# Antibody variants against the Acidianus KEOPS complex Pcc1-like subunit

The target is the Pcc1-like subunit of the KEOPS complex from Acidianus: MKANIKIVADSYYAKEIVESMKIDNVDIPKGMDIKMSYTKNQIIVELSIEVTSSKSILTLRNTADEILEQITLLNNLLQKKDR

The starting Fv, with heavy (HC) and light (LC) chains each numbered sequentially, is: VH: QVQLQQSGPGLVKPSGTLSLTCAVSGASIINVPNLSWVRQSPGRGLEWIGGIYIKGITKYSPSLKSRVTMSVDQPKNQFSLHLTSVTAADTAVYYCARRQLSNLYWGQGTLVTVSS VL: DIQLTQSPSSLSVSVGDRVTITCRASQAISTFFAWYQQKPGKAPKLLLYAASVLKSGVPSRFSGSGSGTDFTLTISSLQPEDFATYYCQHYYYEIFFGGGTKVEIK

A model of the two together, with the target as the first chain:
Amino acid sequence: MKANIKIVADSYYAKEIVESMKIDNVDIPKGMDIKMSYTKNQIIVELSIEVTSSKSILTLRNTADEILEQITLLNNLLQKKDR
Amino acid sequence: QVQLQQSGPGLVKPSGTLSLTCAVSGASIINVPNLSWVRQSPGRGLEWIGGIYIKGITKYSPSLKSRVTMSVDQPKNQFSLHLTSVTAADTAVYYCARRQLSNLYWGQGTLVTVSS
Amino acid sequence: DIQLTQSPSSLSVSVGDRVTITCRASQAISTFFAWYQQKPGKAPKLLLYAASVLKSGVPSRFSGSGSGTDFTLTISSLQPEDFATYYCQHYYYEIFFGGGTKVEIK
Repeated sequence: MKANIKIVADSYYAKEIVESMKIDNVDIPKGMDIKMSYTKNQIIVELSIEVTSSKSILTLRNTADEILEQITLLNNLLQKKDR
Repeated sequence: QVQLQQSGPGLVKPSGTLSLTCAVSGASIINVPNLSWVRQSPGRGLEWIGGIYIKGITKYSPSLKSRVTMSVDQPKNQFSLHLTSVTAADTAVYYCARRQLSNLYWGQGTLVTVSS
Repeated sequence: DIQLTQSPSSLSVSVGDRVTITCRASQAISTFFAWYQQKPGKAPKLLLYAASVLKSGVPSRFSGSGSGTDFTLTISSLQPEDFATYYCQHYYYEIFFGGGTKVEIK
């Protein structure tokens, strides 16, 4: 059984942020898949994890929170630089 | 797989400038969102010196910001640390690091000794 | 400015012991928190991130908990390879480290 989270974030810097955040499978929590993509003005992140315990759900939530905070950090830095 | 290789002199005279370089392989440095220098000494443990973020944006530790600069050399796929006006208190093992999501990739470390 | 106060500074323990290391932030933090293991002559190795998520390949005897200002690393049954120095870290774009906890053989 899999659990999923989808993040859709608005950003004028969607391409730059996604390309800088590319993730390889070596460092992903066991049983998790993370896919990142972008449109011109949106960042799309899809996370899934194979649920084997209650820890699986916590791992999914915490990883999604970290990704969202990283997106926010990079977007804020790029906005400041462009001002 | 991303790897970091450090280079630079291990001995620096007092009042001189400490200069270290970190070469990145396995990824383009312009795409790396978080590059850092960290040092470690017996008296202070691990200490973040500063970081380079997307598009060359830099942040430095407040305690070191008057003496530190960092730069990126995109053609060589390298980033560098410069720390001026060094004293014996700057003797430490210096690490470069990059972050991709939750993982840090550490360089091998360079012991830099500040001595006459 | 965030300060991380790690305790204890050292532990003298035996194989099989349960080990608890704490880290306190000087103010509530809303970003991520990590634990590192370091052996002499080596770079630090990430054990946990996001306060409680084990990095791939880290044994399940390691666990982390906490939020706000109080964070804990636990080793449920210490193994010989676990004698090392442990560091807490708050990470965002500025990075803060605790002072370290040396875990030594009794």

Every structure and outcome here is a computed prediction, and no binding measurements are involved.

## The heavy-chain loops and the light-chain rim

Should the binder carry HC K55S and HC Q100N, its predicted affinity falls sharply. In CDR-H2, HC K55 lies against target L78 and K81, with a backbone hydrogen bond to K81, while HC Q100 in CDR-H3 only grazes target residues 21 to 24. Serine lacks the lysine's long packing stem, but the variant has no reliable pose, so neither edit can be singled out.

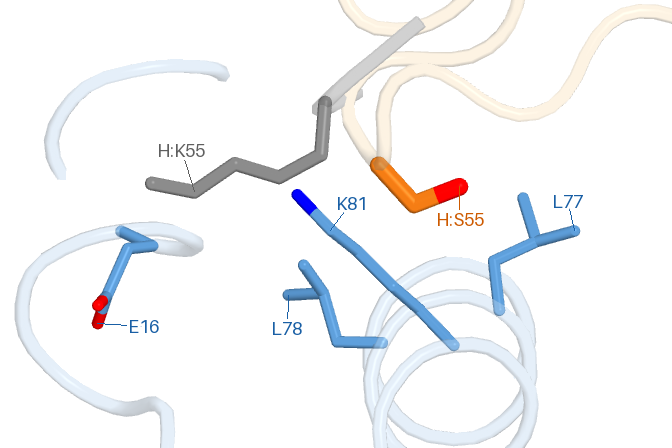
HC K55S near target E16, L77, L78 and K81, with the old side chain gray, the new one orange and target residues blue. In every panel, a dashed line is a polar contact in that particular model; the text counts only contacts that most of the models share.

The variant with HC N31Y, HC I54V, HC L101P and LC Y93L should bind less avidly than the incumbent, still the starting design. HC N31 skims target E19 and S20, HC I54 rests on E16, L74 and L78, HC L101 on I67, and LC Y93 on L73. Shrinking several nonpolar contacts plausibly costs packing, though the new pose is too uncertain to confirm this.

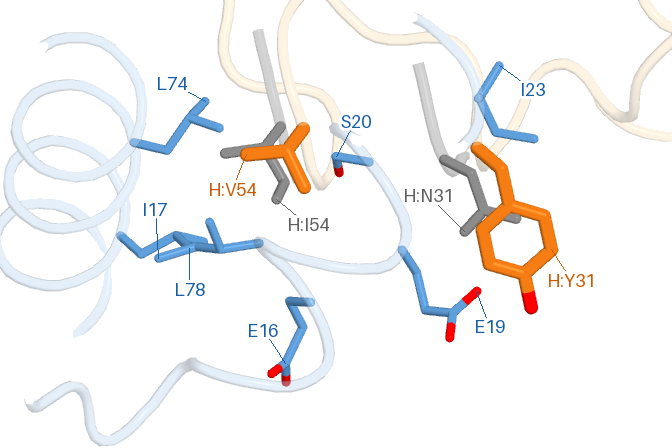
HC I54V and HC N31Y near target E16, E19, S20, L74 and L78.

According to the structural model, LC S30D with LC S52N leaves binding essentially unaffected. LC position 30 makes no steady contact either way. Target N62 loses its hydrogen bond from LC S52 and its packing with LC A50, while HC K55 gains a salt bridge to target E16. These changes may offset one another, and the incumbent stays.

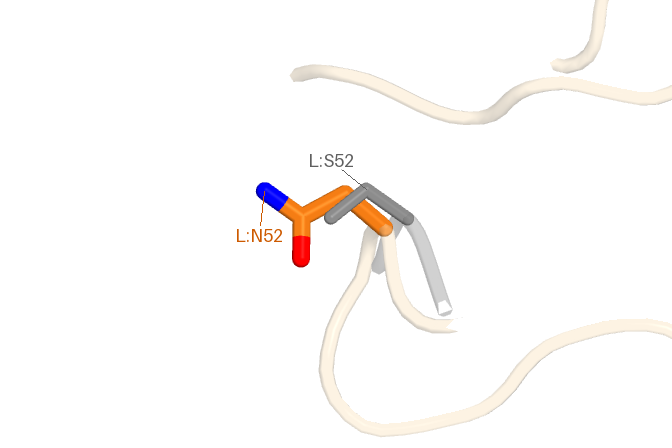
LC S52N, with the old binder laid onto the new pose and no target residue close enough to draw.

For the binder carrying LC T31N, predicted association is on par with the incumbent, which is retained. Neither side chain holds a steady contact from this CDR-L1 position. Elsewhere, HC P33 leaves target S20 and LC A50 loses its backbone hydrogen bond to target N62, apparently at little cost.

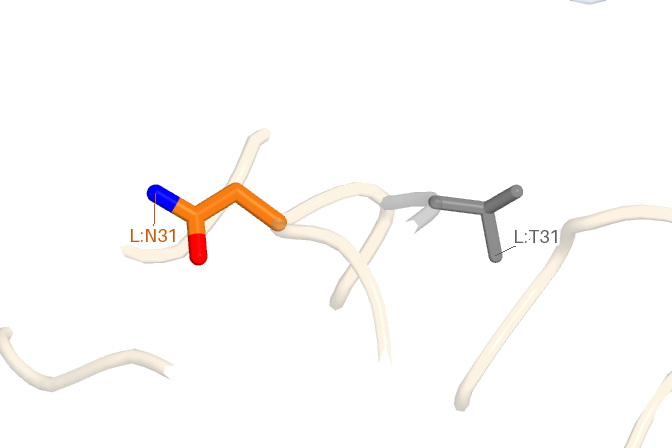
LC T31N, with the old binder overlaid on the new pose and no target residue near enough to show.

With HC L101V and LC Y92S, the binder is expected to hold the target less firmly. The valine keeps the contact with target I67 and adds a backbone hydrogen bond to Q70. In CDR-L3, the serine gives up the tyrosine's packing on target E69 and only brushes L73. Losing the ring may be the cost, but neither edit is tested alone.

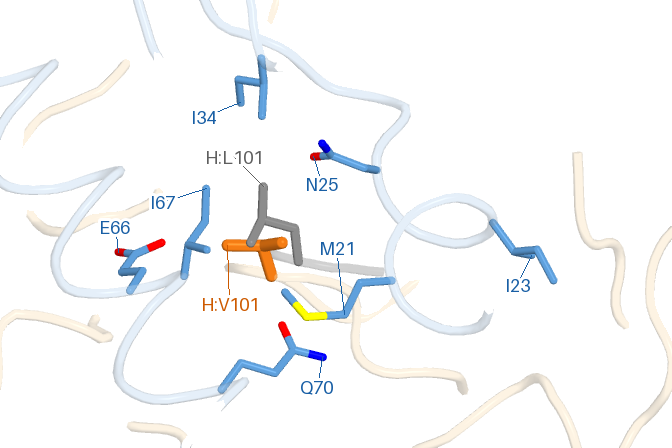
HC L101V near target M21, E66, I67 and Q70.

Should the binder carry HC Y53T and LC S30N, its computed affinity drops. HC Y53 covers target L77, a nonpolar surface that a short threonine would struggle to reach, whereas LC S30 has no steady partner. The lost ring is the likelier cause, although no dependable pose emerges to show it.

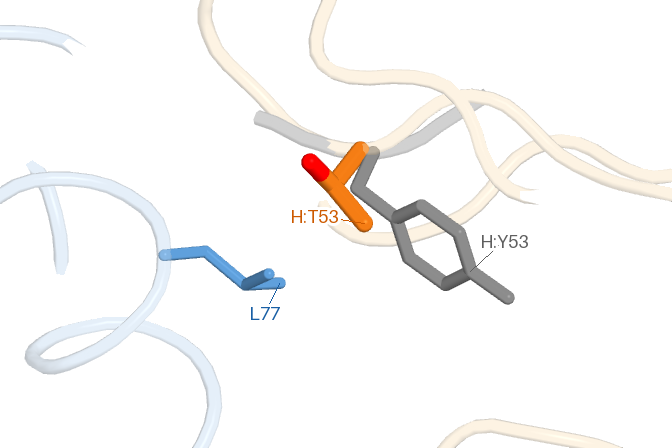
HC Y53T beside target L77.

## CDR-L1 and the acidic helix face

The LC F32S variant should bind more avidly than the incumbent, and replaces it. The phenylalanine lies across target D65, E66 and E69, an acidic patch to which it offers no hydrogen bond. Serine still touches E66 and hydrogen-bonds to E69. New bonds also join LC S30 to target E69 and HC R99 to target Q70, suggesting that a small polar residue lets its neighbours engage.

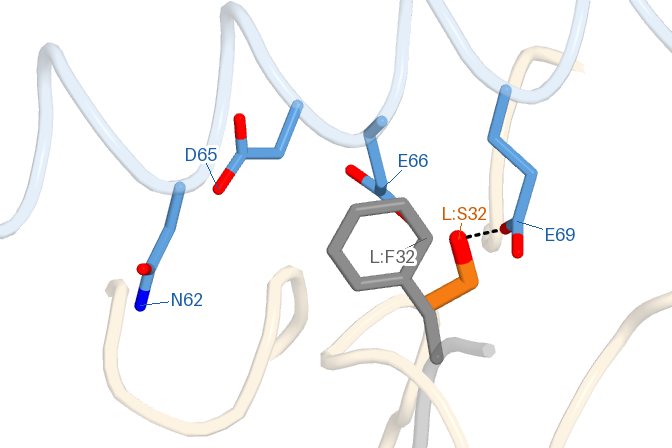
LC F32S among target N62, D65, E66 and E69.

According to the structural model, HC N103K with LC T31V increases binding, and both edits are carried forward. HC N103 scarcely reaches target D27, but the longer lysine hydrogen-bonds to its backbone, placing positive charge by an acidic loop. LC T31 by now rests against target N62, and the similarly shaped valine does likewise. The new bond is a plausible explanation, though the edits are not separated.

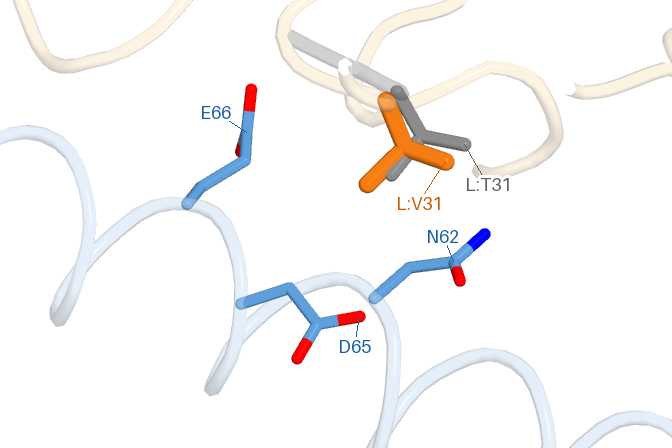
LC T31V near target N62, D65 and E66.

## The flanks at CDR-H2 and CDR-L2

For the binder carrying HC K55R and LC V53I, modelled association matches the incumbent's, so neither edit is kept here. Arginine retains the lysine's packing on target E16 and L78, loses that on K81, and forms salt bridges to E16 and D82. Isoleucine meets target P29 and T59 just as valine does. Exposed salt bridges often yield little, because the charges must shed water to pair.

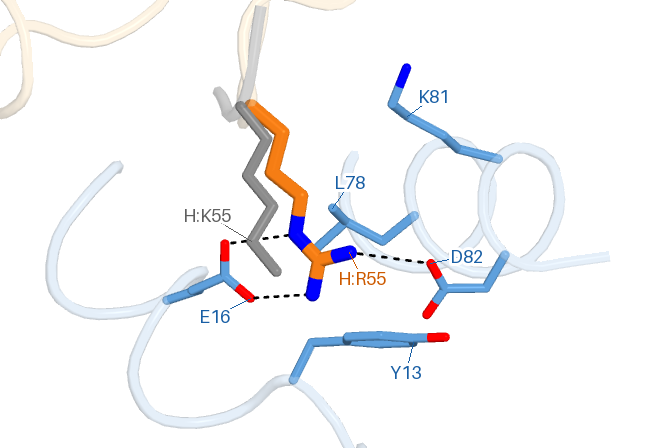
HC K55R among target Y13, E16, L78, K81 and D82.

With LC V31G and LC V53Y, the binder is predicted to grip less firmly. Glycine removes the side chain that meets target N62 and loosens the loop. Tyrosine keeps the P29 and T59 contacts and hydrogen-bonds to the backbone of target K30. Meanwhile, target E66 trades a backbone bond from HC S102 for one from LC A50. The lost packing may outweigh the added bond.

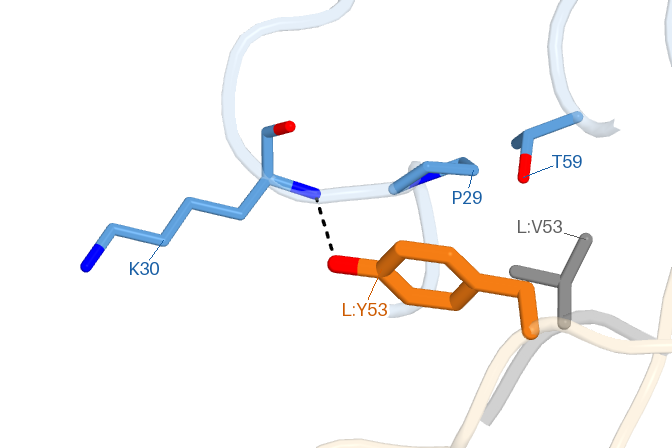
LC V53Y beside target P29, K30 and T59.

## The loops around the central helix

Should the binder carry HC A27W, HC S102I, LC V31M and LC Y91L, its expected affinity falls steeply. HC position 27 stays clear of the target, and LC position 91 remains marginal. HC S102 hydrogen-bonds to target E66 through both backbone and side chain, whereas isoleucine merely presses against the carboxylate. Methionine loosens the contact with target N62, HC Y53 leaves target L73, and HC L101 leaves target Q70, though LC A50 and LC S52 regain N62. Covering E66 with a nonpolar group is a likely penalty, but it is not isolated.

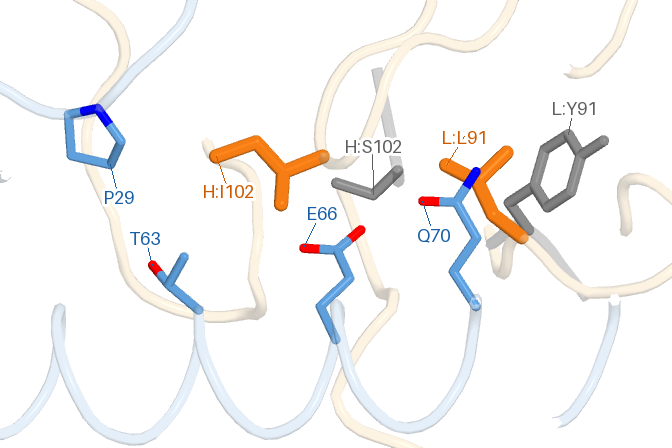
HC S102I and LC Y91L near target P29, T63, E66 and Q70.

The variant with HC L101I and LC Y49H should bind about as well as the incumbent, which stays. Leucine spans target E66, I67 and Q70, while isoleucine keeps only E66. In the framework, LC Y49 rests on target P29 and bonds to the D27 backbone, whereas histidine bonds to E66. LC A50 again replaces the HC S102 backbone bond to E66, so new polar contacts may balance the losses.

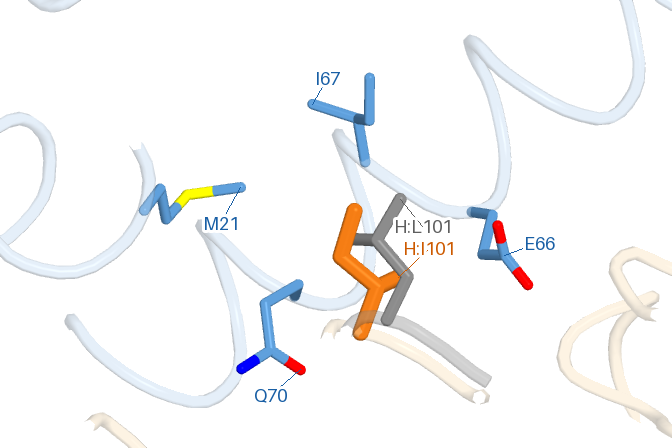
HC L101I near target M21, E66, I67 and Q70.

According to the structural model, HC P33I makes no real difference to binding, and it is not adopted. Both side chains sit against target S20 from CDR-H1, and the only addition is packing between LC A50 and target N62. This site seems to accept either nonpolar shape.

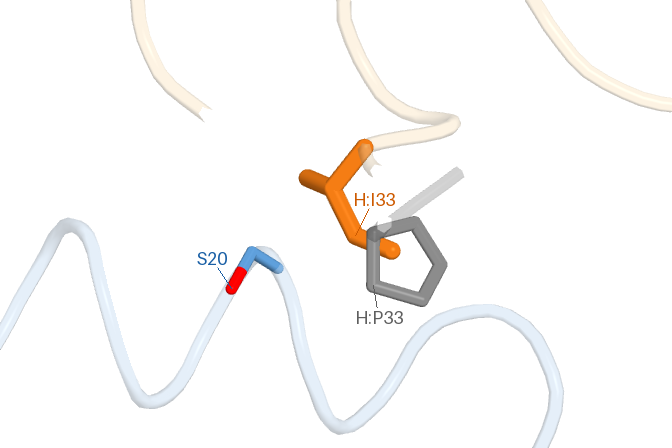
HC P33I beside target S20.

For the binder carrying LC S32E, predicted association is disfavored relative to the incumbent. The serine's hydrogen bond to target E69 gives way to a glutamate lying against E66 and E69, close to the latter's negative charge. Repulsion and the lost bond probably both contribute, consistent with serine also outperforming phenylalanine here.

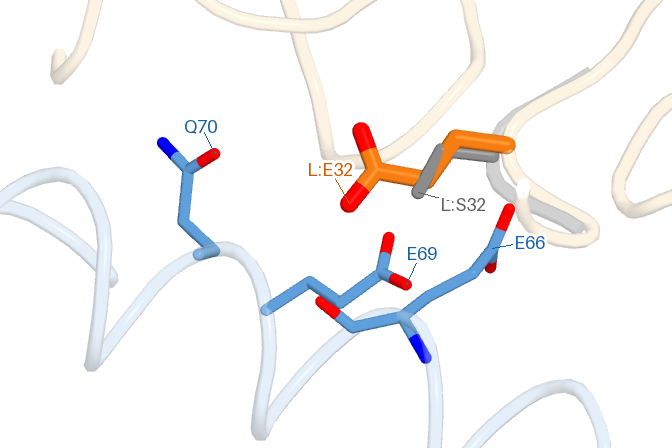
LC S32E near target E66, E69 and Q70.

## The outer edges of the site

With LC S52F, the binder is expected to hold the target about as firmly, and the incumbent remains. Serine hardly contacts target L58 and N62, while the ring settles against target K55, L58 and T59. HC R99 loses its hydrogen bond to target Q70, which may cancel the extra packing.

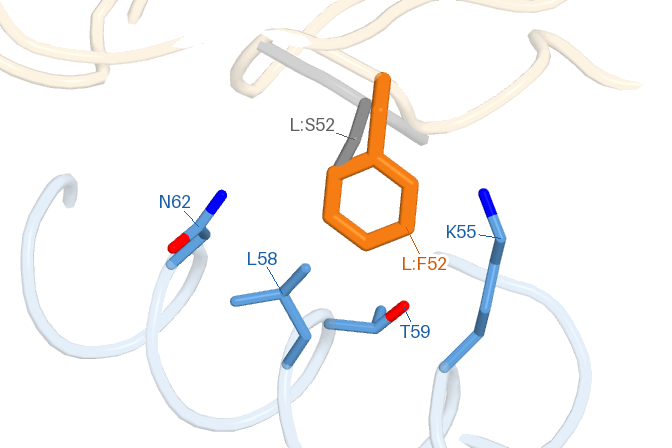
LC S52F near target K55, L58, T59 and N62.

Should the binder carry HC K55R, LC A51V, LC S52F and LC V53I, its predicted affinity rises, and it becomes the incumbent. Arginine bridges to target E16 and D82, this time keeping the packing on K81 as well as E16 and L78. Phenylalanine covers target L58 and T59, isoleucine retains P29 and T59, and HC Y105 gains target V26. LC V51, like the alanine, only skims target N62. The other three edits gave no advantage earlier, so the gain may come from LC A51V or from the combination; the contacts do not settle which.

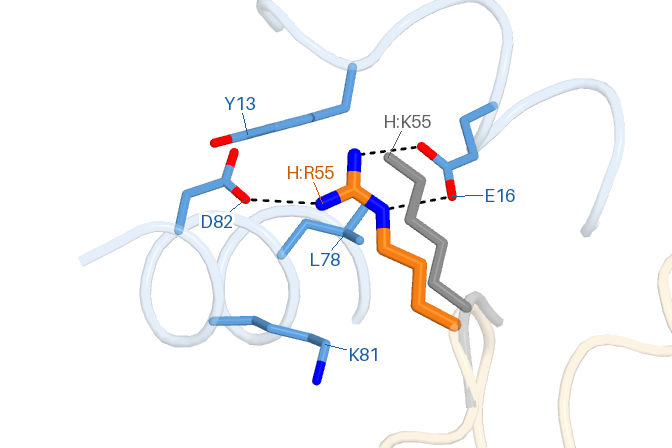
HC K55R among target Y13, E16, L78, K81 and D82.

## What the target asks of a binder

The best design carries HC K55R and N103K with LC T31V, F32S, A51V, S52F and V53I. It has a confidently modelled interface and is predicted to bind far better than the starting design.

Its sequence is: VH: QVQLQQSGPGLVKPSGTLSLTCAVSGASIINVPNLSWVRQSPGRGLEWIGGIYIRGITKYSPSLKSRVTMSVDQPKNQFSLHLTSVTAADTAVYYCARRQLSKLYWGQGTLVTVSS VL: DIQLTQSPSSLSVSVGDRVTITCRASQAISVSFAWYQQKPGKAPKLLLYAVFILKSGVPSRFSGSGSGTDFTLTISSLQPEDFATYYCQHYYYEIFFGGGTKVEIK

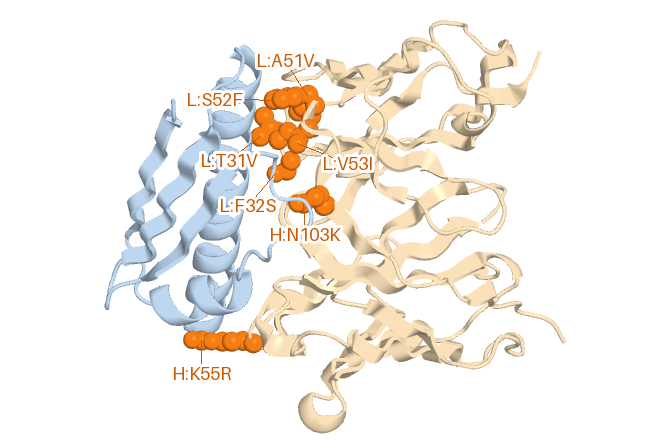
The final complex, with the target pale blue, the binder pale orange and side chains that differ from the start as orange spheres.

The predictions favor small, neutral hydrogen-bond donors at the target's acidic centre, with LC S32 and LC S30 facing E69 and HC S102 facing E66. The evidence is clearest at LC position 32, where serine beats both a ring and a carboxylate.

Around that centre they favor nonpolar cover: HC Y53, HC I54, HC I57 and LC Y93 on the target's L73, L74, L77 and L78, and HC L101 on I67. LC V31 meets target N62, while LC F52 and LC I53 cover target L58, T59 and P29. Long basic side chains appear to suit the edges, with HC R55 between target E16 and D82 and HC K103 at the D27 backbone.

The clearest thing to avoid is negative charge beside target E69. On the weaker evidence of combined edits, the predictions also disfavor a nonpolar HC position 102 and the shortening of HC Y53, HC I54, HC K55, LC V31 or LC Y92.